Side chains at the interface of a minibinder and a cupin protein

The target is a cupin domain-containing protein from Flavobacteriaceae: MKQLLRFALCTALVLAVFGCKESAPATPADQSTPEAPETPKVASLEIDPLTDPLVVGKDYIQMFSDTLGVQMYLMTMKPGDSVGLHVHPDHTVYVLEGGKLMLYLDGTETMEMELPTGAGFVSGPLTDAATNIGDTEIQLIISEIYRPRE

The starting design is an 87-residue minibinder: RRERMRRLEREVRRYVAERNRESKRKYPGLNLKRTVRREPDGFVVDTVDLDDPFNDFTFFIPAEYVRQLPFWLELVDAIARRFRARR

This is the structural model for those sequences.
């Protein structure tokens, strides 16, 4: 299991690369709107595919579950792998296999961080991009929590 | 081993107290509160924004990485400031 931090955890660090801002929702028009059945699960969540972690990071993700308003997955990043700008809701990260990340926060701030195996965090919403700048594979267990807080 | 964890806990609490003072001095409009909990293999640090319950962050750091705590606390400050700026 694996993936993003926070940093947490940075990034956790997750957070953002700010350049990101200009890209934001940039093209919400690409959202596909078909098929919301009349029995919406928790409300028909509209997640911008241009910044959806599952879309932006799709090459690195193995989905475990998408239920109860929570998407849980394993993210695996080999050395040099990079996940572009994406927006997390409330989310959790557990570091299954650590390594070294470059985190891009708010589009302009970058932070180099060492991710310890066994670290973890829970964070509110965050915008970030990340690159594995180390020489080992990183694995993270991540939950994106779209269920509203109480 | 128990004595080591108690010594590390004192270090962690010292780092957190110092960060609290520095954050209040540098960013007086950012009202953060941090708490520390010891676990068998490390420490949990919870940071909440007393003025915005959506701006919170909790992390666990393994005991052998406690010396990295000041960096992690600085990162949490950076995240919390950016959250507030977006709101």
């Amino acid at each position: 299991m694996k993936q993003l931090l926070r940093f947490a955890l940075c990034t956790a660090l997750v957070l953002a690369v700010f350049g990101c801002k200009e890209s934001a929702p940039a093209t919400p028009a690409d959202q596909s709107t078909p098929e919301a059945p009349e029995t919406p699960k928790v409300a028909s969540l509209e997640i911008d595919p241009l910044t959806d972690p599952l879309v932006v990071g799709k090459d690195y993700i193995q989905m475990f579950s998408d239920t109860l308003g929570v998407q849980m997955y394993l993210m695996t990043m080999k050395p040099g792998d990079s996940v572009g700008l994406h927006v997390h809701p409330d989310h959790t990260v557990y570091v299954l296999e650590g390594g070294k990340l470059m985190l891009y926060l708010d589009g302009t701030e970058t932070m180099e961080m060492e991710l310890p195996t066994g670290a973890g965090f829970v964070s509110g919403p965050l915008t970030d991009a990340a690159t594995n700048i180390g020489d080992t594979e990183i694995q993270l267990i991540i939950s994106e929590i779209y269920r509203p807080r109480e | 081993r128990r004595e080591r964890m108690r010594r590390l806990e004192r270090e962690v609490r010292r780092y957190v107290a110092e960060r609290n003072r520095e954050s209040k001095r540098k960013y007086p409009g950012l009202n953060l509160k941090r708490t520390v909990r010891r676990e068998p293999d490390g420490f949990v640090v919870d940071t909440v924004d007393l003025d915005d319950p959506f701006n919170d962050f909790t992390f666990f750091i393994p005991a052998e990485y406690v010396r990295q705590l000041p960096f992690w606390l600085e990162l949490v400050d950076a995240i919390a400031r950016r959250f507030r700026a977006r709101r």

The site lies mostly on target strands between Leu103 and Leu126, with contributions from loop residues such as Asp106, Pro116 and Arg149. The binder's third strand pairs with the target backbone at Gly120, Val122 and Gly124. Its second helix covers the target's Met111, Met113 and Leu126 and reaches the acidic Asp106 and Glu109.

Every structure and binding outcome here is computed, with nothing measured in an experiment. Each trial is compared with the parent sequence, meaning the best design up to that point.

1. What does p.Arg82Tyr do in the binder's second helix? Result: it is expected to make little difference, and the parent sequence stays. Arginine forms salt bridges with the target's Asp106 and Glu109. In a shifted pose, tyrosine gives these up, lies against Asp106, Leu126 and Thr127, and hydrogen-bonds to Thr127. The new interactions may roughly repay the lost ones.

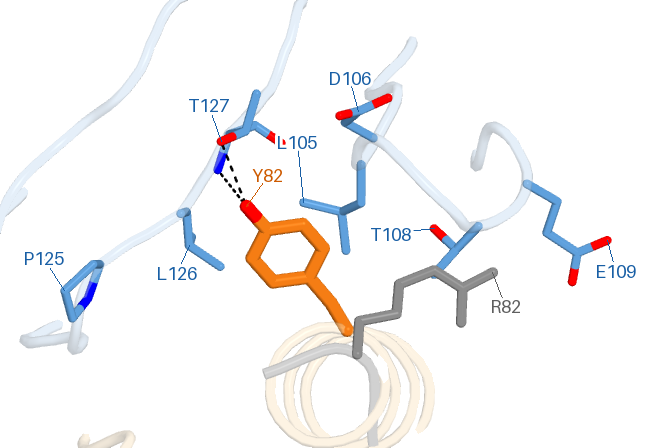
The p.Arg82Tyr replacement, with the old side chain gray, the new one orange, and target residues including Asp106, Glu109 and Thr127 blue. Dashes in these pictures mark polar contacts in a single prediction; the text goes by what most predictions agree on, which may be fewer bonds.

2. How does p.Phe59Leu fare on the binder's third strand? Result: it is expected to help, and is carried forward. Phenylalanine rests against the target's Phe121, whereas leucine only grazes Gly120 and Phe121. The pose shifts, bringing binder Trp72 onto target Leu115 and away from target Phe7, and binder Leu75 onto target Leu103. The smaller side chain may let the helix settle more favorably.

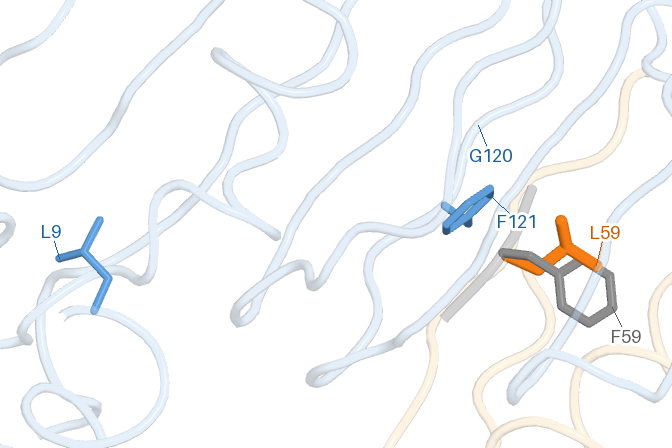
The p.Phe59Leu replacement beside target Gly120 and Phe121.

3. What follows from p.Ile79Ala in the helix? Result: this is expected to hurt badly, so isoleucine stays. Ile79 contacts the target's Leu126 in the parent sequence, while the variant cannot be placed reliably on the target. Alanine is probably too short to cover that hydrophobic spot.

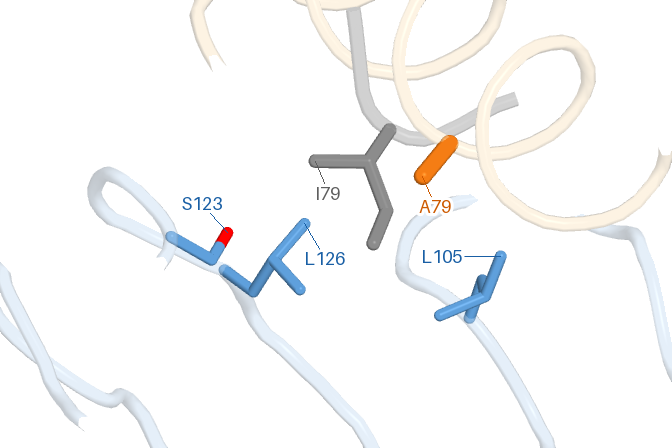
The p.Ile79Ala replacement with target Leu105, Ser123 and Leu126.

4. What happens with p.Phe57Tyr/p.Tyr65Leu/p.Gln68Glu? Result: the combination is expected to hurt greatly and is dropped. In the parent sequence, Phe57 sits against target Phe121 and Ser123, Tyr65 meets target Pro116, and Gln68 brushes target Glu114 and Pro116. The variant has no dependable modelled arrangement, and the effects of the added hydroxyl, lost ring and new charge cannot be separated.

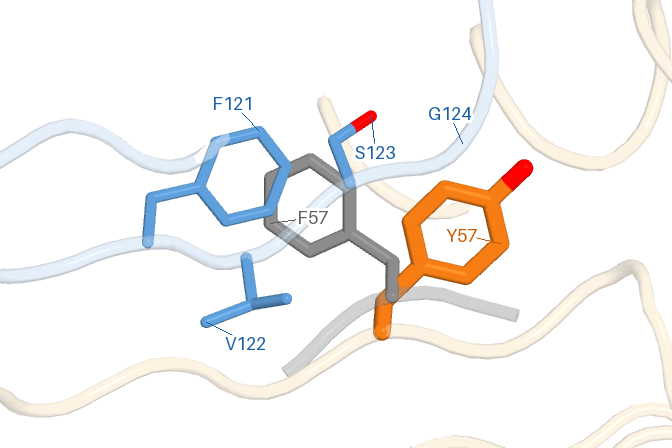
The p.Phe57Tyr replacement with target Phe121 through Gly124.

5. How does the binder's loop take p.Phe54Asp? Result: the replacement is expected to help and joins the parent sequence. Phenylalanine lies against the target's Arg149, with a backbone hydrogen bond to it. Aspartate keeps that bond and forms a salt bridge, which plausibly suits the positively charged partner better. Binder Arg86 also gains a salt bridge to target Asp106.

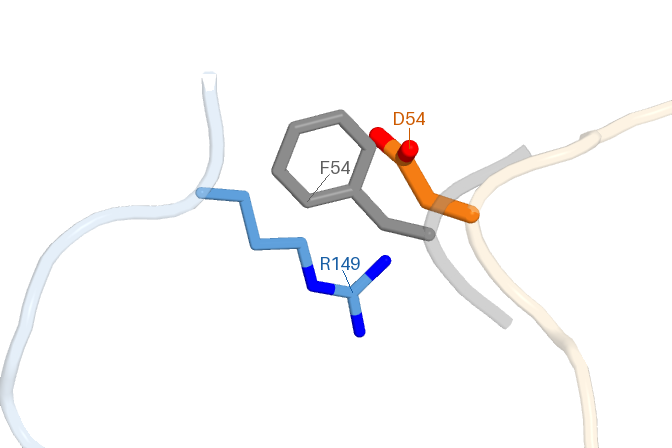
The p.Phe54Asp replacement beside target Arg149.

6. What is the effect of p.Leu75Val in the helix? Result: it is expected to hurt, and leucine is retained. Leu75 reaches the target's Leu103, Met111 and Met113, but valine reaches only Met111. Binder Arg82 also loses its links to target Thr108 and Glu109. Despite some gains elsewhere, the shorter side chain seems to leave this hydrophobic patch underfilled.

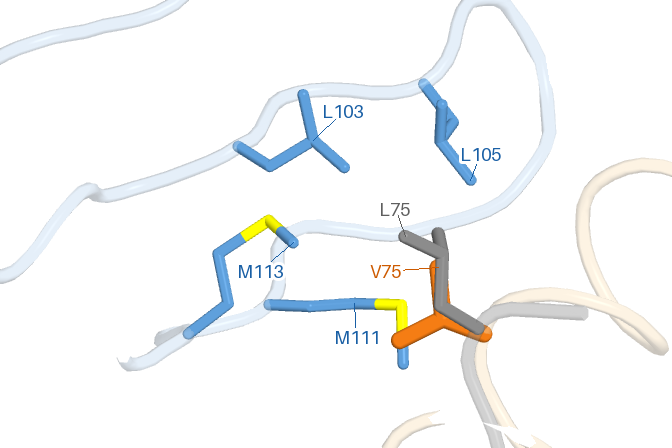
The p.Leu75Val replacement with target Leu103, Leu105, Met111 and Met113.

7. What about p.Leu75Ile/p.Arg81Met/p.Arg86His? Result: together they are expected to hurt, and none is kept. Like valine, isoleucine holds only the target's Met111. Met81 loses the salt bridge to target Glu109, and His86 has just a faint contact where arginine paired with target Asp106. Poorer packing, lost charge pairs or both could be responsible.

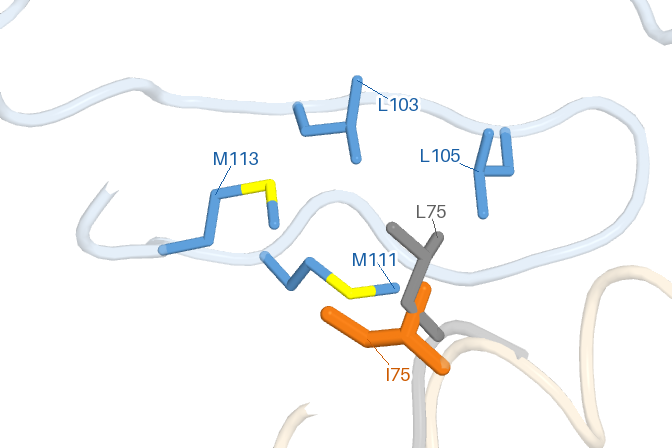
The p.Leu75Ile replacement with target Leu103, Met111 and Met113.

8. How does p.Leu75Lys compare? Result: lysine is expected to hurt severely and is set aside. It keeps contact with the target's Met111 but loses Leu103 and Met113. Valine loses the same partners at a smaller cost, so the extra penalty probably comes from placing a charge among nonpolar side chains.

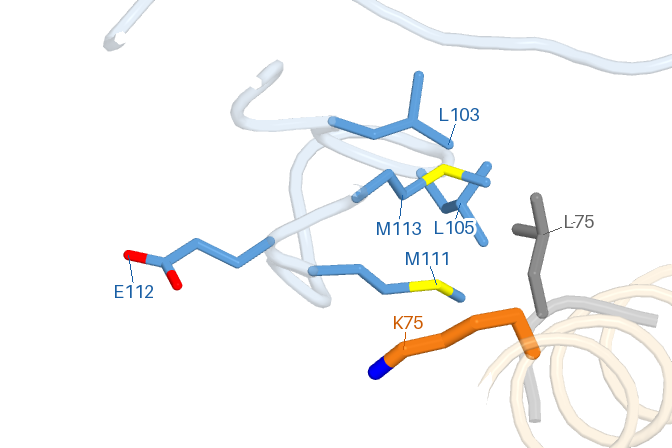
The p.Leu75Lys replacement with target Leu103, Met111, Glu112 and Met113.

9. What does p.Pro62Gln do on the third strand? Result: it is expected to hurt a great deal, leaving the parent sequence unchanged. Proline fits against the target's Gly118 and Ala119, and with glutamine the prediction finds no trustworthy placement. A compact, rigid ring may suit these small residues better than a flexible polar chain does.

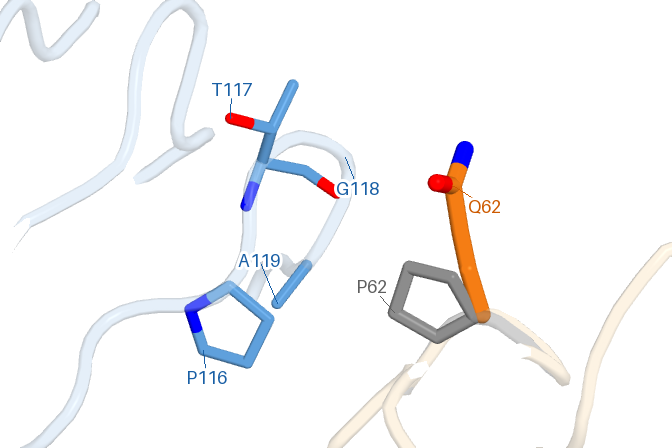
The p.Pro62Gln variant laid onto the earlier design's pose, with target Pro116 through Ala119.

10. Where does p.Asp54Pro/p.Leu59Tyr/p.Glu74Leu lead? Result: this set is expected to hurt heavily and is discarded. Beforehand, Asp54 pairs with target Arg149, Leu59 skims target Gly120 and Phe121, and Glu74 leans on target Met111. Afterward, the binder's position is too uncertain to assign contacts. Proline cannot form the salt bridge and tyrosine restores bulk at position 59, but no single replacement can be blamed.

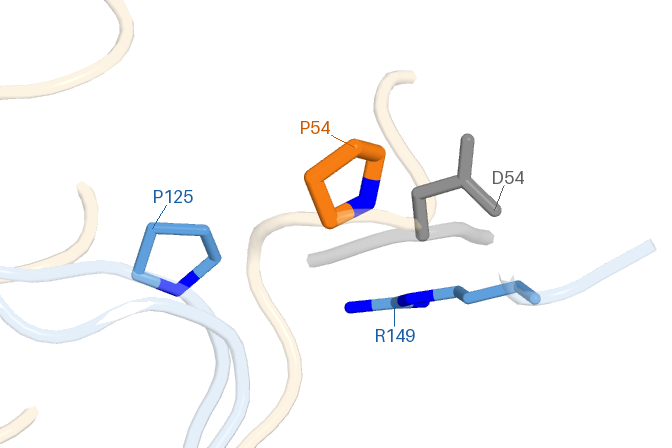
The p.Asp54Pro replacement with target Pro125 and Arg149.

11. How does the helix respond to p.Arg82Met? Result: the change is expected to hurt, so arginine remains. Methionine touches the target's Leu105 and Asp106 but lacks arginine's salt bridges to Asp106 and Glu109 and its hydrogen bond to Thr108. Unlike the tyrosine of trial 1, it supplies no new hydrogen bonds, which may explain their different outcomes.

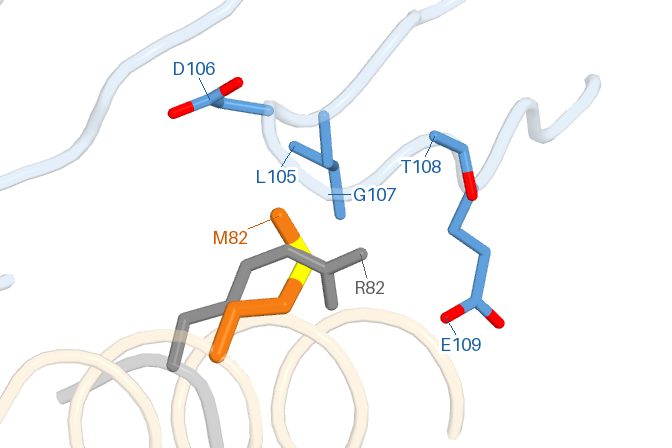
The p.Arg82Met replacement with target Leu105 through Glu109.

12. What comes of p.Phe60Gly on the pairing strand? Result: glycine is expected to hurt sharply and is not adopted. Both residues make the same backbone hydrogen bond with the target's Gly120, so the contacts do not explain the outcome. One possibility is that glycine's flexibility and missing side chain destabilize the binder's own strand.

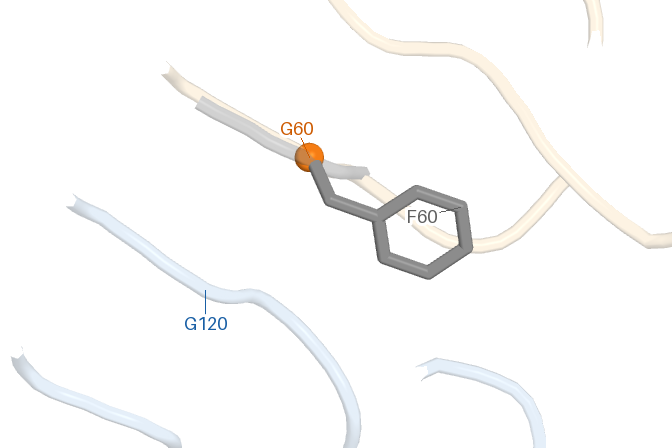
The p.Phe60Gly replacement beside target Gly120, with the old binder laid onto the new pose.

13. What does p.Phe71Gln bring to the helix? Result: it is expected to help, and the variant becomes the parent sequence. Phenylalanine makes only glancing contact with the target's Met111 and Met113. Glutamine lies against Met113 and hydrogen-bonds to the target backbone at Glu112 and Glu114. Its amide appears to suit the available backbone groups, even though binder Arg82 loses its hydrogen bond to target Thr108.

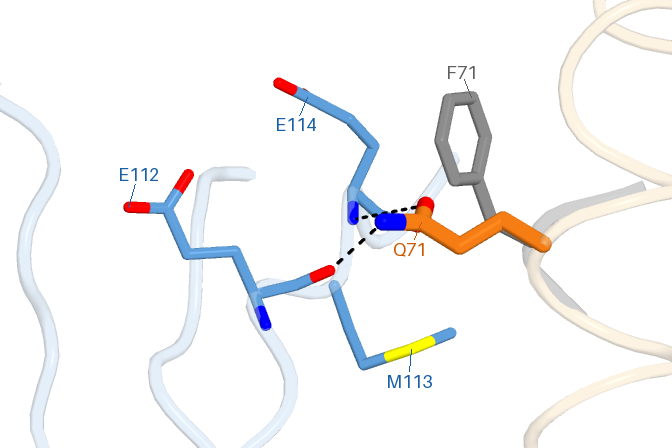
The p.Phe71Gln replacement with target Glu112, Met113 and Glu114.

14. How does p.Asp54Lys/p.Phe57Ile/p.Pro62Gln fare? Result: the trio is expected to hurt greatly and is left behind. Lys54 keeps the backbone hydrogen bond to target Arg149 but replaces the salt bridge with a like charge. Ile57 loses target Phe121 and only skirts Val122 and Ser123, while Gln62 holds target Gly118 without Ala119. Gln62 was very costly alone in trial 9, so the contribution of the other two is unclear.

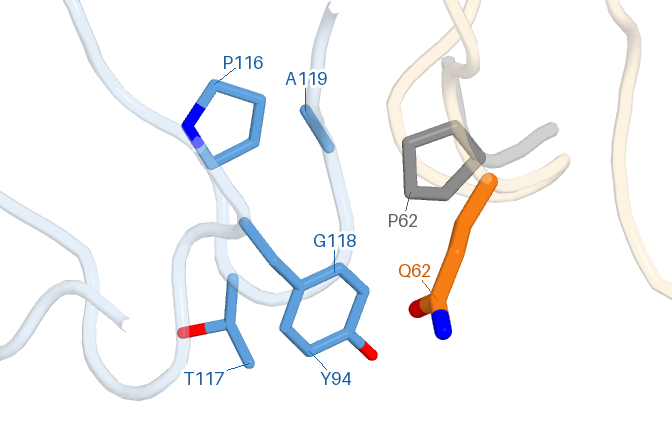
The p.Pro62Gln replacement with target Tyr94 and Pro116 through Ala119.

15. What happens with p.Ile79Val? Result: it is expected to be about neutral, and the parent sequence keeps isoleucine. Both side chains contact the target's Leu126. Set beside the alanine of trial 3, this suggests that the position can spare one carbon as long as a branched hydrophobic group still reaches its partner.

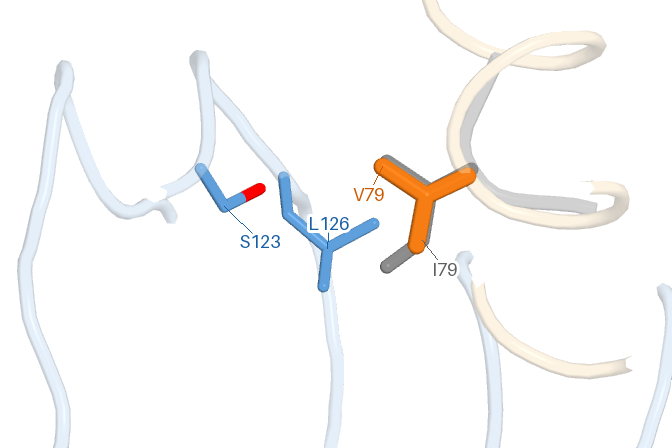
The p.Ile79Val replacement with target Ser123 and Leu126.

16. What is the effect of p.Leu59Ala/p.Phe60Tyr/p.Arg82Lys? Result: these replacements are expected to hurt as a group and are not carried forward. Ala59 stays in light contact with target Gly120 and Phe121, Tyr60 preserves the interactions with target Gly118 and Gly120, and Lys82 retains the salt bridges to target Asp106 and Glu109. Some packing is even added elsewhere, so the contacts offer no explanation.

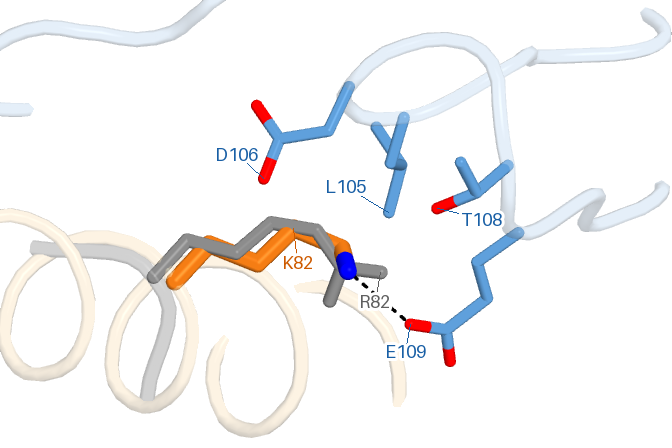
The p.Arg82Lys replacement with target Leu105, Asp106, Thr108 and Glu109.

17. How does p.Leu75Phe compare with the parent sequence? Result: little change is expected, and leucine stays. The ring keeps the target's Leu103, Met111 and Met113, gives up Leu105, and adds Phe121 and Leu126. The patch seems to accept a larger hydrophobic residue that spans it, without rewarding the extra bulk.

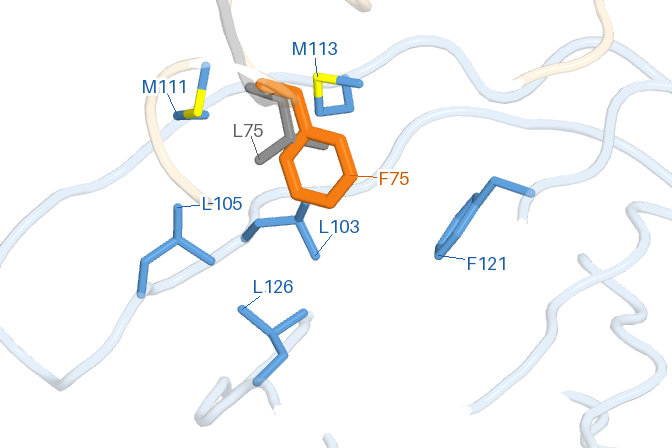
The p.Leu75Phe replacement with target Leu103, Met111, Met113, Phe121 and Leu126.

18. What follows from p.Pro62Ala? Result: alanine is expected to hurt badly, so proline is retained. Proline's contacts with the target's Gly118 and Ala119 disappear, and alanine finds no consistent partner. Since both a small residue and the longer glutamine fare poorly, the ring's shape or its restraint of the backbone probably matters.

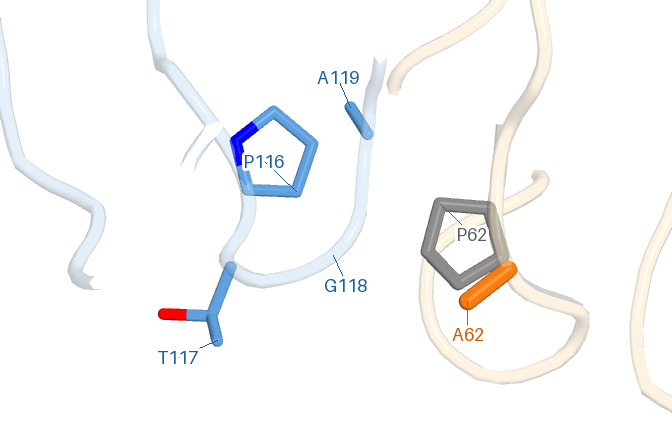
The p.Pro62Ala replacement with target Pro116 through Ala119.

19. What does p.Asp56Ala/p.Thr58Ser/p.Tyr65His do? Result: the combination is expected to help, and all three enter the parent sequence. Ala56, like aspartate, only brushes target Val122 through Gly124. Ser58 keeps the backbone hydrogen bond with target Val122 and now also nestles against it, while His65 takes over tyrosine's contact with target Pro116. Binder Leu59, Val76 and Ile79 all gain contact with target Phe121. A closer fit there may explain the outcome, though no one replacement can be credited.

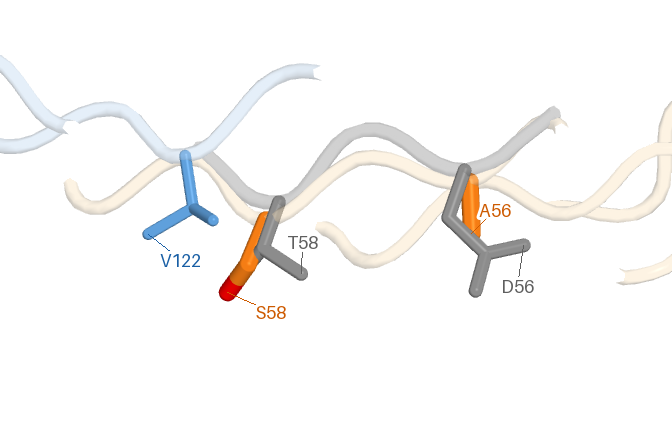
The p.Thr58Ser and p.Asp56Ala replacements with target Val122.

The best design overall carries p.Phe54Asp/p.Asp56Ala/p.Thr58Ser/p.Phe59Leu/p.Tyr65His/p.Phe71Gln. It ranks far above the start in the predictions, and its interface is modelled with confidence.

Its sequence is: RRERMRRLEREVRRYVAERNRESKRKYPGLNLKRTVRREPDGFVVDTVDLDDPDNAFSLFIPAEHVRQLPQWLELVDAIARRFRARR

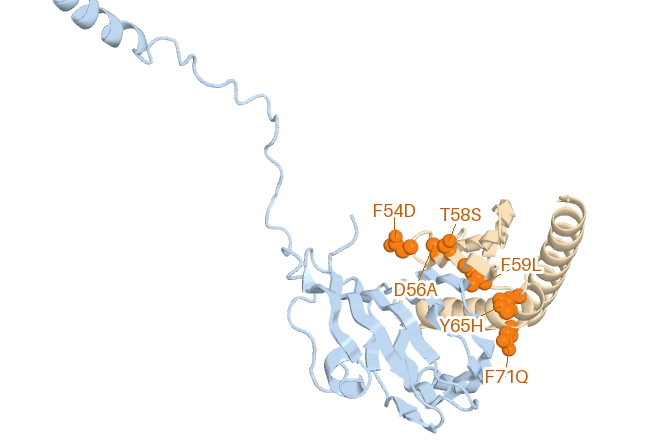
The whole final complex, with the target pale blue, the binder pale orange, and side chains that differ from the start as orange spheres.

Against this target, the predictions favor a binder strand that pairs with the backbone at Gly120 and Val122, beside a helix that covers the hydrophobic surface. On the binder's strand, they favor proline at 62 over alanine or glutamine, phenylalanine at 60 over glycine, and leucine at 59 over phenylalanine. Binder Phe57, Ser58 and His65 also contact the target, but their positions were changed only in combinations, so their individual preferences remain uncertain.

On the binder's helix, position 75 does best with a hydrophobic side chain long enough to span target Leu103, Met111 and Met113, such as leucine or phenylalanine. Valine and especially lysine are disfavored there. Position 79 accepts isoleucine or valine against target Leu126, while alanine is very costly. Binder Trp72 makes broad contact nearby but was never varied.

Around this core, the predictions favor polar groups matched to their partners: aspartate at binder position 54 for target Arg149, glutamine at 71 for the target backbone at Glu112 and Glu114, and arginine at 82 for target Asp106 and Glu109. Tyrosine, with hydrogen bonds of its own, does about as well at 82 in the starting design, whereas nonpolar methionine is predicted to be a choice to avoid.